The target is acyl carrier protein from Alphaproteobacteria bacterium.

Target sequence: MSKRRSRHSPGPEAIAKAVSEMLCRVCEQPAVALPGDLPLAEVPNIDSLRLLQAIALLEEQFSIEIEVVALERLQRVRDIVAIISDALPEE

Starting minibinder: SMSAEEQAELLAAMTPEERRAYLERQLAQRKEDIPAYEKLIAKFEAFVAATPPDDEESQRAIAVVKSFIISLKQEKIEARQWIEETEEYLAAQ

Here is the predicted structure of the unmutated complex.
């Protein structure tokens, strides 16, 4: 039975979509769904500047603060999704 | 970032007019990258200066930020070099 109230926080698919769109945007690439297991180093036009710009914009979009220590473990697209999911408040 | 080989293949598929327009767009973008690099480097250097290394979490945060500062500085050098080489190429056309 579905809940009467809509969710207030995004689900995993919405987060993944936002991450893909932001990475594509900062790298000036067509908006496509990036696989979660894609290494960040393989995103076309990616570099440290673009990655950090995407992180800052995602912080703003989700109204979250990503600890700089968490950036150490970023290797794949899904790692950004996980960090955002972990930073969002639970209901 | 595009490798020199990938860029050469892309450029070889273009007319001279298309090649100049493409490179001028890339030049404009890379030139905007320089102050963006400088701003982010300055922000991170300020973080390191303002963060006492009093516990393991602070020490690790400083190490991560220093790693990014190194990468950003290197990328800025490469961007300046690319700009200079590309301007020389266009001037020789």
């Amino acid at each position: 039975m579905s809940k009467r109230r809509s969710r207030h926080s995004p689900g995993p698919e919405a987060i993944a979509k936002a991450v893909s769109e932001m990475l594509c945007r900062v790298c000036e690439q067509p908006a496509v769904a990036l696989p979660g297991d894609l290494p960040l180093a393989e995103v076309p036009n990616i570099d440290s500047l673009r990655l950090l710009q995407a992180i800052a914009l995602l912080e703003e979009q989700f109204s979250i603060e990503i600890e700089v220590v968490a950036l150490e473990r970023l290797q794949r697209v899904r790692d950004i999704v996980a960090i955002i999911s972990d930073a969002l408040p639970e209901e | 970032s595009m490798s020199a080989e990938e860029q050469a293949e892309l450029l070889a598929a273009m007319t001279p007019e298309e090649r100049r327009a493409y490179l001028e767009r890339q030049l404009a973008q890379r030139k905007e990258d320089i102050p963006a690099y400088e701003k982010l480097i300055a922000k991170f250097e300020a973080f390191v200066a303002a963060t006492p290394p009093d516990d393991e979490e602070s020490q690790r945060a400083i190490a991560v930020v220093k790693s990014f500062i190194i990468s950003l500085k290197q990328e800025k050098i490469e961007a300046r070099q690319w700009i200079e080489e590309t301007e020389e190429y266009l001037a020789a056309q």

All structures and binding effects described here are computed predictions, not measurements.

## Design 1: Arg30His + Ala61Leu

In the starting binder, the initial template, Arg30 (helix 2) lies near the like-charged target Arg50, and Ala61 (helix 3) grazes target Val68 and Val69. Per the model, binding after these substitutions moves sharply downward. The binder docks differently, with His30 making no stable contact and Leu61 only brushing target Val69 and Glu72. Neither substitution can be blamed alone, and the template stands.

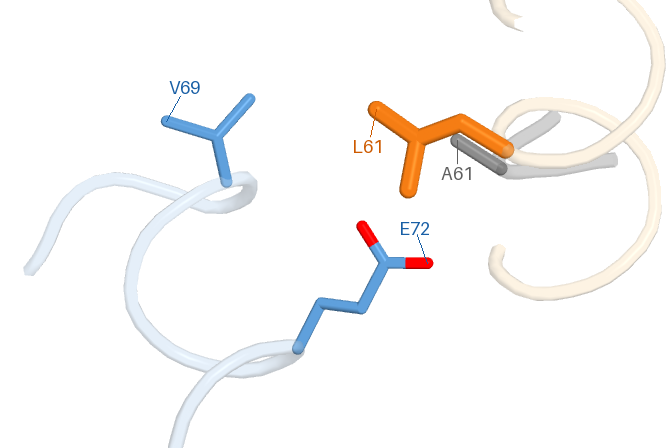
Ala61Leu beside target Val69 and Glu72, with the old binder overlaid on the new pose (old side chain gray, new orange, target residues blue). Here and below, any dashes link polar atoms that lie close in one sampled model; the text follows the consensus of the predictions, so the two can differ.

## Design 2: Asp33Leu + Phe68Met

Binder Asp33 (helix 2) rests against target Leu49 and forms a salt bridge with target Arg50, while Phe68 (helix 3) contacts target Leu52 and Leu71. When both are replaced, the predicted complex is weaker. In an altered pose, Leu33 meets target Gln53 and Leu57, and Met68 retains only target Leu52. Losing the charge pair, the aromatic ring or both probably matters.

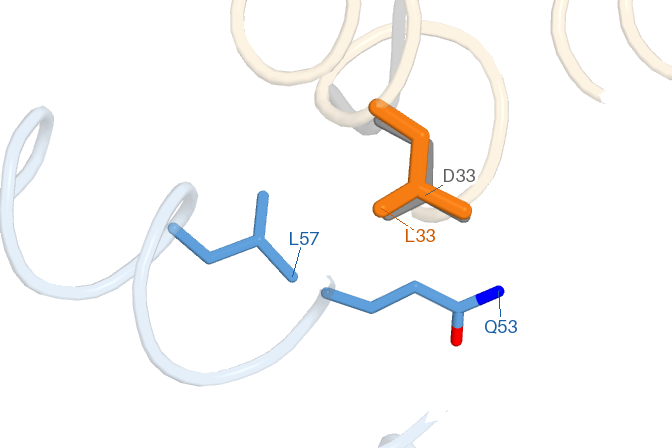
Asp33Leu with target Gln53 and Leu57, the old binder overlaid on the new pose.

## Design 3: Phe47Tyr + Glu57Lys

Binder Phe47 (helix 2) just reaches target Val68, and Glu57 (helix 3) sits near another acid, target Glu67. The predicted outcome is a gain in binding, and this design becomes the template. Tyr47 settles against target Val68, and Lys57 forms a salt bridge with target Glu67. Turning repulsion into attraction is a plausible cause, although the closer packing may also contribute.

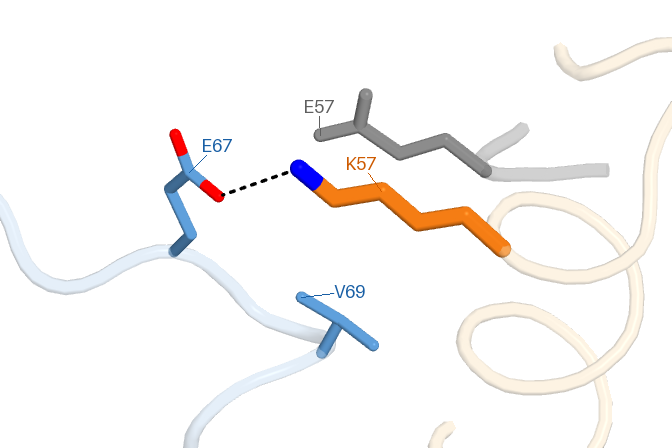
Glu57Lys with target Glu67 and Val69.

## Design 4: Asp33Tyr + Val65Ile

Binder Asp33 contacts target Leu49 and Arg50, and Val65 (helix 3) lies against target Val68. Relative to the template, modelled binding falls steeply. The pose changes, placing Tyr33 on target Leu57 and leaving Ile65 marginally in contact with target Val68. As in design 2, removing the salt bridge may unseat helix 2, though the bulkier isoleucine could share responsibility.

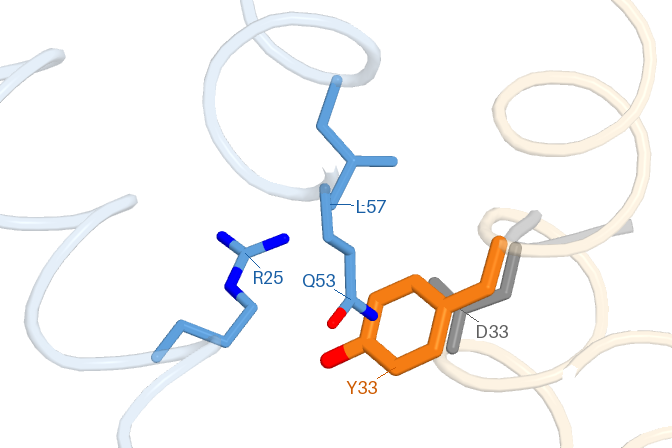
Asp33Tyr with target Arg25, Gln53 and Leu57, the old binder overlaid on the new pose.

## Design 5: Ala61Gly + Glu78Asp

On binder helix 3, Ala61 lightly touches target Val68 and Val69, and Glu78 has no stable partner. With these substitutions, the predicted complex is essentially no different, so the template is kept. Gly61 makes the same faint contacts and Asp78 remains unengaged, suggesting that neither original side chain contributes much.

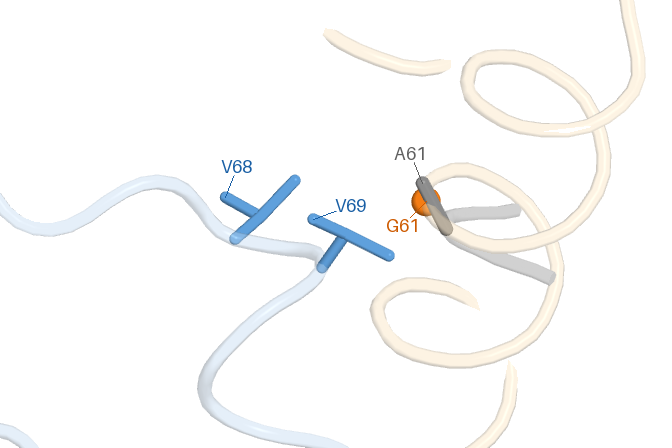
Ala61Gly with target Val68 and Val69.

## Design 6: Arg60Ser + Ala61Val

Binder Arg60 (helix 3) leans on target Val69 and forms a salt bridge with target Glu72, beside the lightly engaged binder Ala61. The computed outcome is a large loss of binding. The binder repositions, and neither new residue holds a contact. Serine likely cannot replace arginine's reach and charge, and branched valine may fit poorly at position 61.

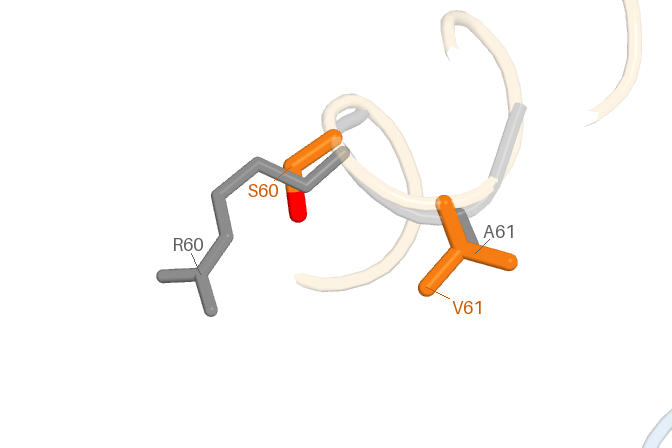
Arg60Ser + Ala61Val, the old binder overlaid on the new pose, with no target residue near enough to draw.

## Design 7: Ala28Lys + Gln59Arg

Neither Ala28 (binder helix 2) nor Gln59 (binder helix 3) consistently touches the target. Per the model, binding moves neither appreciably up nor down, and the template stays. Lys28 and Arg59 also find no partner, so the added positive charges probably lie too far from the target to matter.

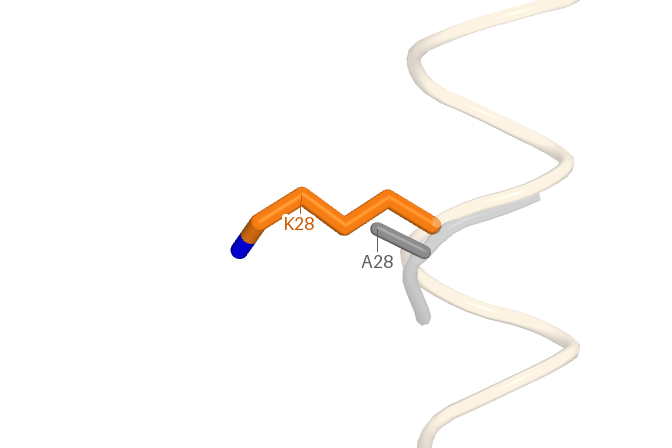
Ala28Lys, with no target residue near enough to draw.

## Design 8: Arg30Phe + Tyr37Pro

On binder helix 2, Arg30 is near target Arg50, while Tyr37 hydrogen-bonds to target Asp47 and contacts target Leu49. When the pair is introduced, the predicted complex is far weaker. No reliable pose emerges, so new contacts cannot be assigned. Proline lacks a backbone amide hydrogen and may distort the helix, but its effect is not separated from that of Phe30.

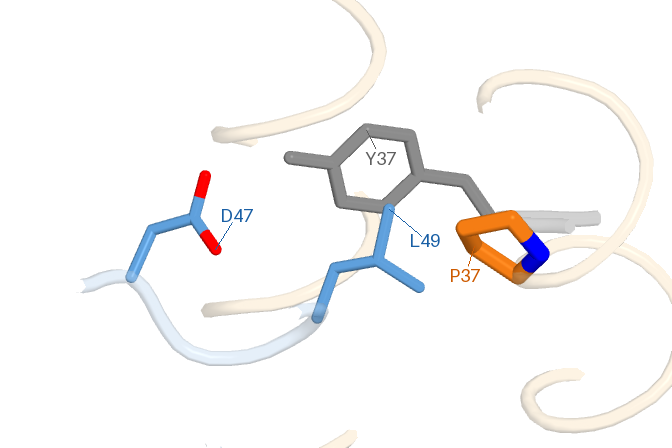
Tyr37Pro with target Asp47 and Leu49, the variant overlaid on the template's pose.

## Design 9: Arg30Asn + Asp33Asn

Binder Arg30 and Asp33 both lie near target Arg50, one as a like charge and the other as its salt-bridge partner. The predicted outcome of neutralizing both is a large loss of binding, and the binder cannot be placed with confidence. Asparagine preserves aspartate's approximate size, which hints that charge matters at position 33, although losing Arg30 may also be costly.

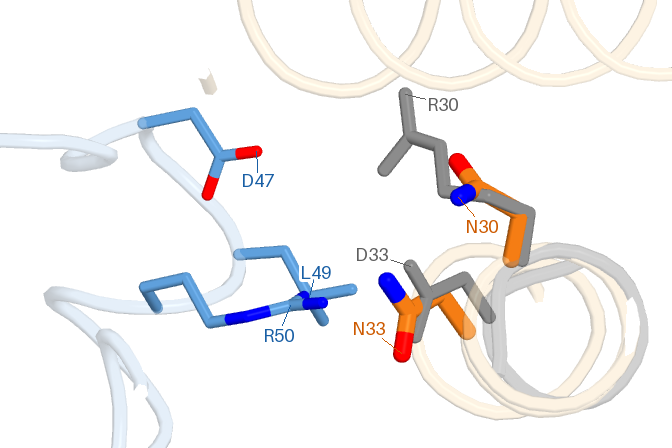
Arg30Asn + Asp33Asn with target Asp47, Leu49 and Arg50, the variant overlaid on the template's pose.

## Design 10: Lys57Ile + Val64Gly

On binder helix 3, Lys57 pairs with target Glu67, and Val64 sits against target Val68 and Glu72. Modelled binding drops far below that of the template. The pose shifts and both positions disengage. The likely cost is the combined removal of a salt bridge and nonpolar packing, perhaps compounded by glycine loosening the helix.

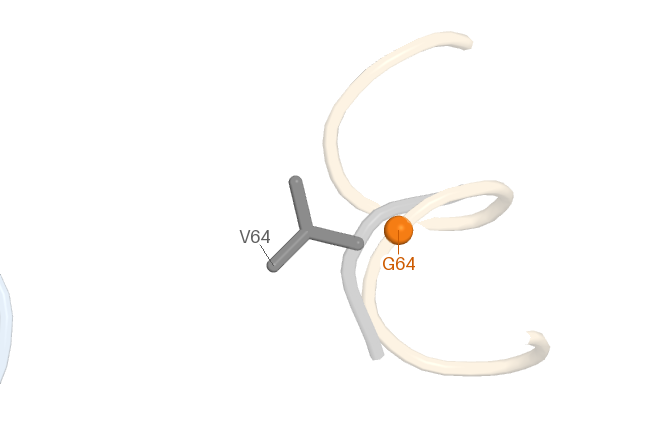
Val64Gly, the old binder overlaid on the new pose, with no target residue near enough to draw.

## Design 11: Ser1Asn + Val64Leu

Ser1, in the binder's N-terminal loop, skims target Pro44, Asn45 and Ile46, while Val64 contacts target Val68 and Glu72. With both replaced, the computed complex is weaker. Yet Asn1 hydrogen-bonds to the backbone of target Ile46, and Leu64 keeps valine's partners and adds target Leu71. These contacts do not explain the loss.

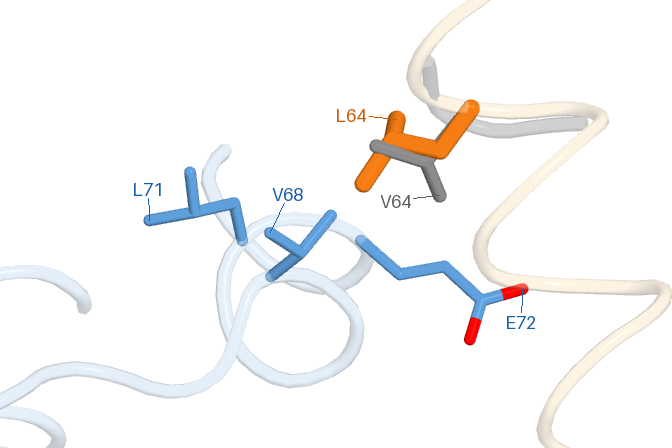
Val64Leu with target Val68, Leu71 and Glu72.

## Design 12: Gln29His + Leu72Asp

Binder Gln29 (helix 2) grazes target Glu28 and Arg50, and Leu72 (helix 3) covers target Ser48, Leu49 and Leu52. The predicted outcome is no real change in binding, and the template is retained. His29 brushes only target Glu28, while Asp72 hydrogen-bonds to target Ser48. That polar bond may offset the lost hydrophobic packing.

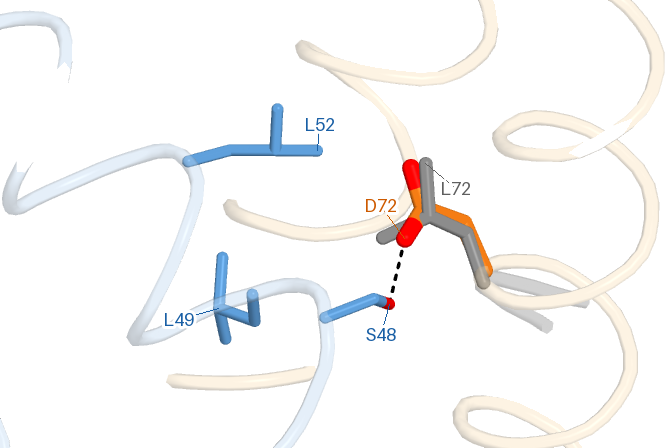
Leu72Asp with target Ser48, Leu49 and Leu52.

## Design 13: Leu40Pro + Glu75Ser

Binder Leu40 (helix 2) contacts target Leu52. Binder Glu75 (helix 3) lies against target Asp47, despite their like charges, and hydrogen-bonds to target Ser48 and the backbone of target Ser48 and Leu49. Per the model, binding moves strongly downward, leaving no dependable pose. Proline may disrupt helix 2, and serine is probably too short to reproduce glutamate's hydrogen bonds.

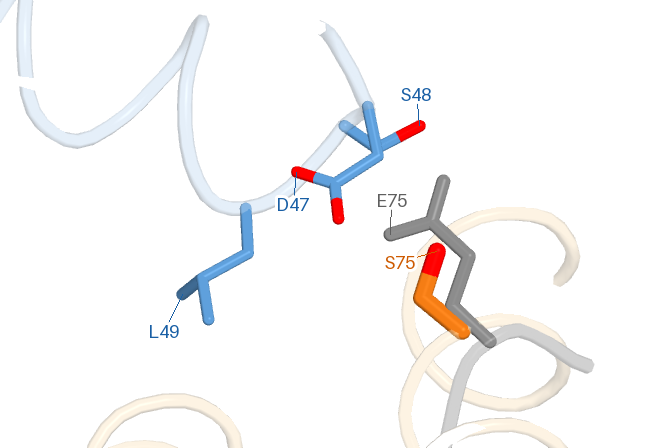
Glu75Ser with target Asp47, Ser48 and Leu49, the variant overlaid on the template's pose.

## Design 14: Ala36Glu + Lys39Glu

On binder helix 2, Ala36 contacts target Leu49, and Lys39 has no lasting target partner. When the two glutamates are introduced, the predicted complex is tighter, and this design becomes the template. Glu36 only skims target Leu49 and Gln53, Glu39 stays unengaged, and binder Ser71 gains a hydrogen bond to target Ser48. The substituted residues' own contacts do not explain the gain, which may reflect subtle reseating or longer-range electrostatics.

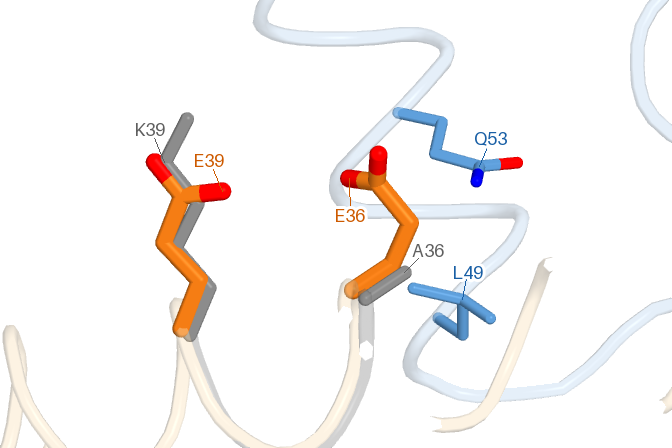
Ala36Glu + Lys39Glu with target Leu49 and Gln53.

## Design 15: Tyr37Pro + Phe44Leu

In the template's helix 2, Tyr37 rests on target Leu49 and Phe44 on target Leu52. The computed outcome is a large loss of binding. Pro37 still meets target Leu49, but Leu44 scarcely reaches target Leu52. Binder Asp33, Val65 and Phe68 also lose packing against target Leu49, Val68 and Leu51, respectively. A distorted helix, the smaller side chain at position 44 or both may loosen the wider interface.

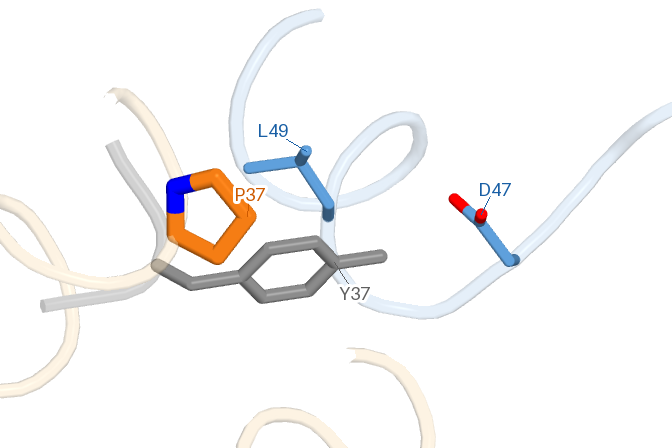
Tyr37Pro with target Asp47 and Leu49.

## Design 16: Arg60Tyr + Phe68Ile

Binder Arg60 engages target Val69 and Glu72, and Phe68 now spans target Ser48, Leu51, Leu52 and Leu71. Modelled binding declines relative to the template. Tyr60 keeps both partners but trades the salt bridge for a hydrogen bond, and Ile68 reaches only target Leu71. Binder Glu36 gains packing against target Leu49, whereas Lys57 loses target Glu67 and Val69, and Ser71 loses its bond to target Ser48. Reduced hydrophobic coverage and lost charge pairs are plausible causes.

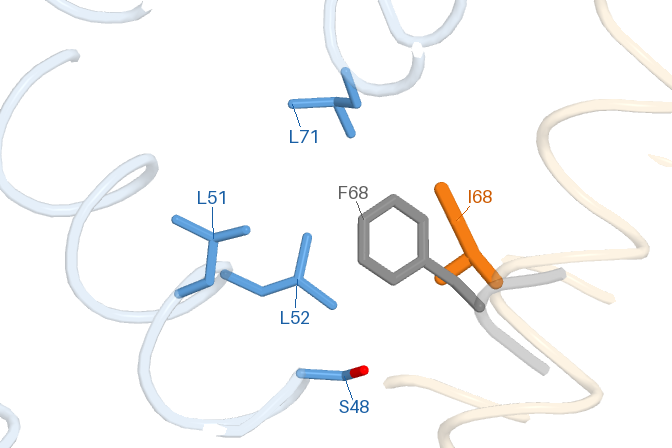
Phe68Ile with target Ser48, Leu51, Leu52 and Leu71.

## Design 17: Tyr37Arg + Gln59Arg

Binder Tyr37 contacts target Leu49, while Gln59 has no stable target partner. With both arginines in place, the predicted complex is about as tight as before, and the template is unchanged. Arg37 keeps target Leu49 and adds a salt bridge to target Asp47, while Arg59 stays free. Losses nearby may cancel the benefit: binder Ser71 and Glu75 give up hydrogen bonds to target Ser48 and the target Leu49 backbone, respectively, and binder Leu72 leaves target Leu52.

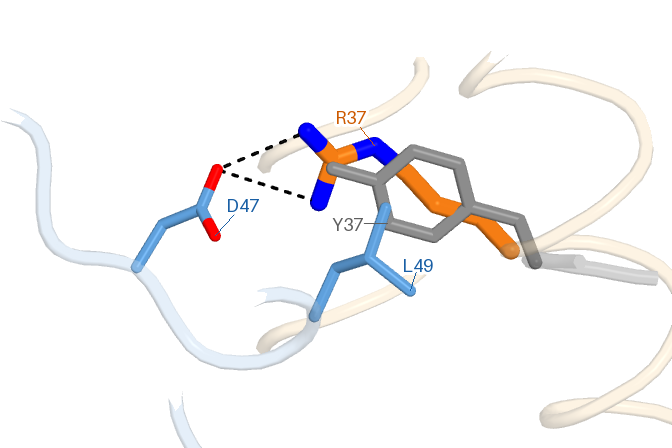
Tyr37Arg with target Asp47 and Leu49.

## Design 18: Asp33Tyr + Glu75Tyr

Binder Asp33 pairs with target Arg50, and Glu75 hydrogen-bonds to target Ser48 and Leu49. The predicted outcome is a severe loss of binding, with no trustworthy pose. Bulky, neutral tyrosines probably cannot replace the carboxylates at these polar sites, although the individual effects remain unresolved.

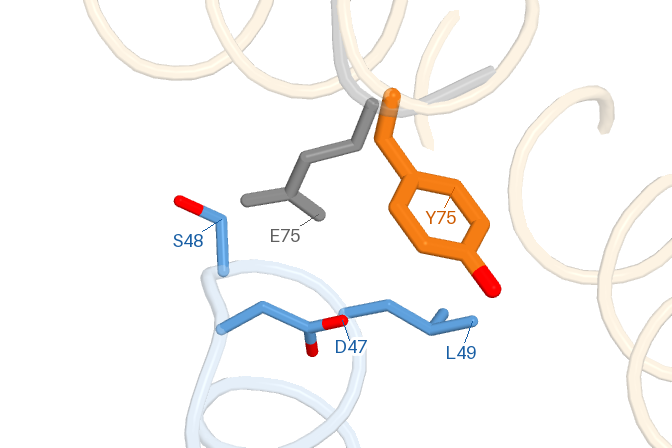
Glu75Tyr with target Asp47, Ser48 and Leu49, the variant overlaid on the template's pose.

## Design 19: Glu36Thr + Glu75Pro

Binder Glu36 lightly touches target Leu49 and Gln53, and Glu75 bonds to target Ser48 and Leu49 at the start of a helix. Per the model, binding falls sharply. Thr36 packs more closely against the same partners, but Pro75 disengages. Binder Gln29 gains a hydrogen bond to target Glu28, and Lys43 a salt bridge to target Glu59, while Lys57 loses target Val69 and Phe68 loses target Ser48 and Leu51. The missing glutamate bonds and possible distortion of helix 3 likely outweigh the additions.

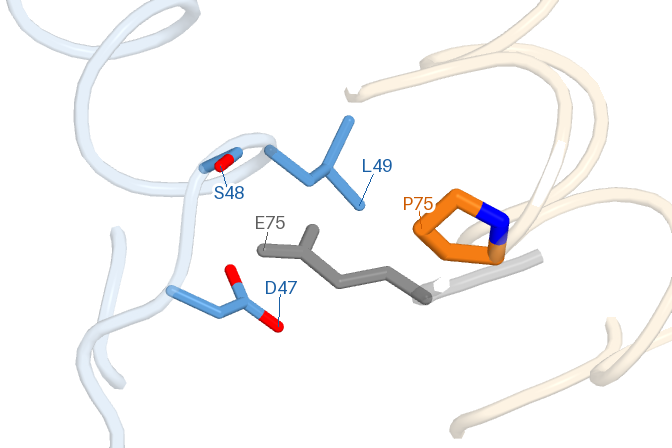
Glu75Pro with target Asp47, Ser48 and Leu49.

## Final design and target preferences

Design 14 is the best overall. It carries Ala36Glu + Lys39Glu + Phe47Tyr + Glu57Lys, has a confidently modelled interface and is predicted to bind far better than the starting binder.

Final sequence: SMSAEEQAELLAAMTPEERRAYLERQLAQRKEDIPEYEELIAKFEAYVAATPPDDEKSQRAIAVVKSFIISLKQEKIEARQWIEETEEYLAAQ

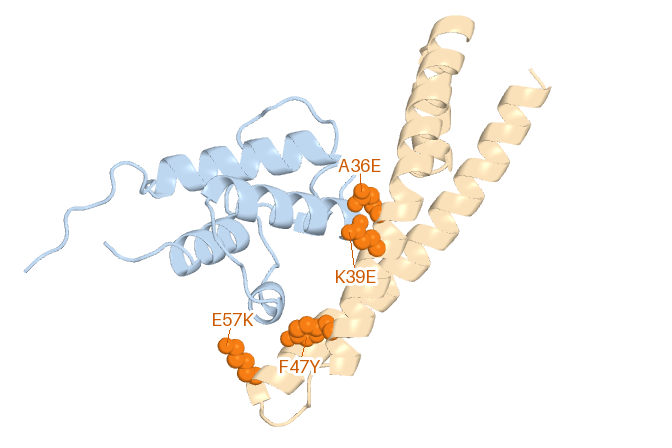
The final complex, with the target pale blue, the binder pale orange and side chains that differ from the start as orange spheres.

The predictions favor a hydrophobic center bordered by matched polar groups. Binder Leu40, Phe44 and Phe68 cover target Leu52, with the Phe68 ring extending to target Leu51 and Leu71, and compact valines at binder positions 64 and 65 meet target Val68. Around them, the favored binder residues are an acidic Asp33 facing target Arg50, basic Lys57 and Arg60 facing target Glu67 and Glu72, and Glu75 accepting hydrogen bonds at target Ser48 and Leu49. Binder Tyr47, Glu36 and Glu39 accompany predicted gains, while arginine at position 37 and aspartate at 72 appear tolerated.

The predictions disfavor proline in the interface helices, neutral replacements for binder Arg30, Asp33, Lys57, Arg60 or Glu75, and loss of the rings at positions 44 and 68. Larger residues at binder position 61, and glycine or leucine at 64, also accompany predicted losses. Because every design changes two residues, these single-position preferences remain inferences.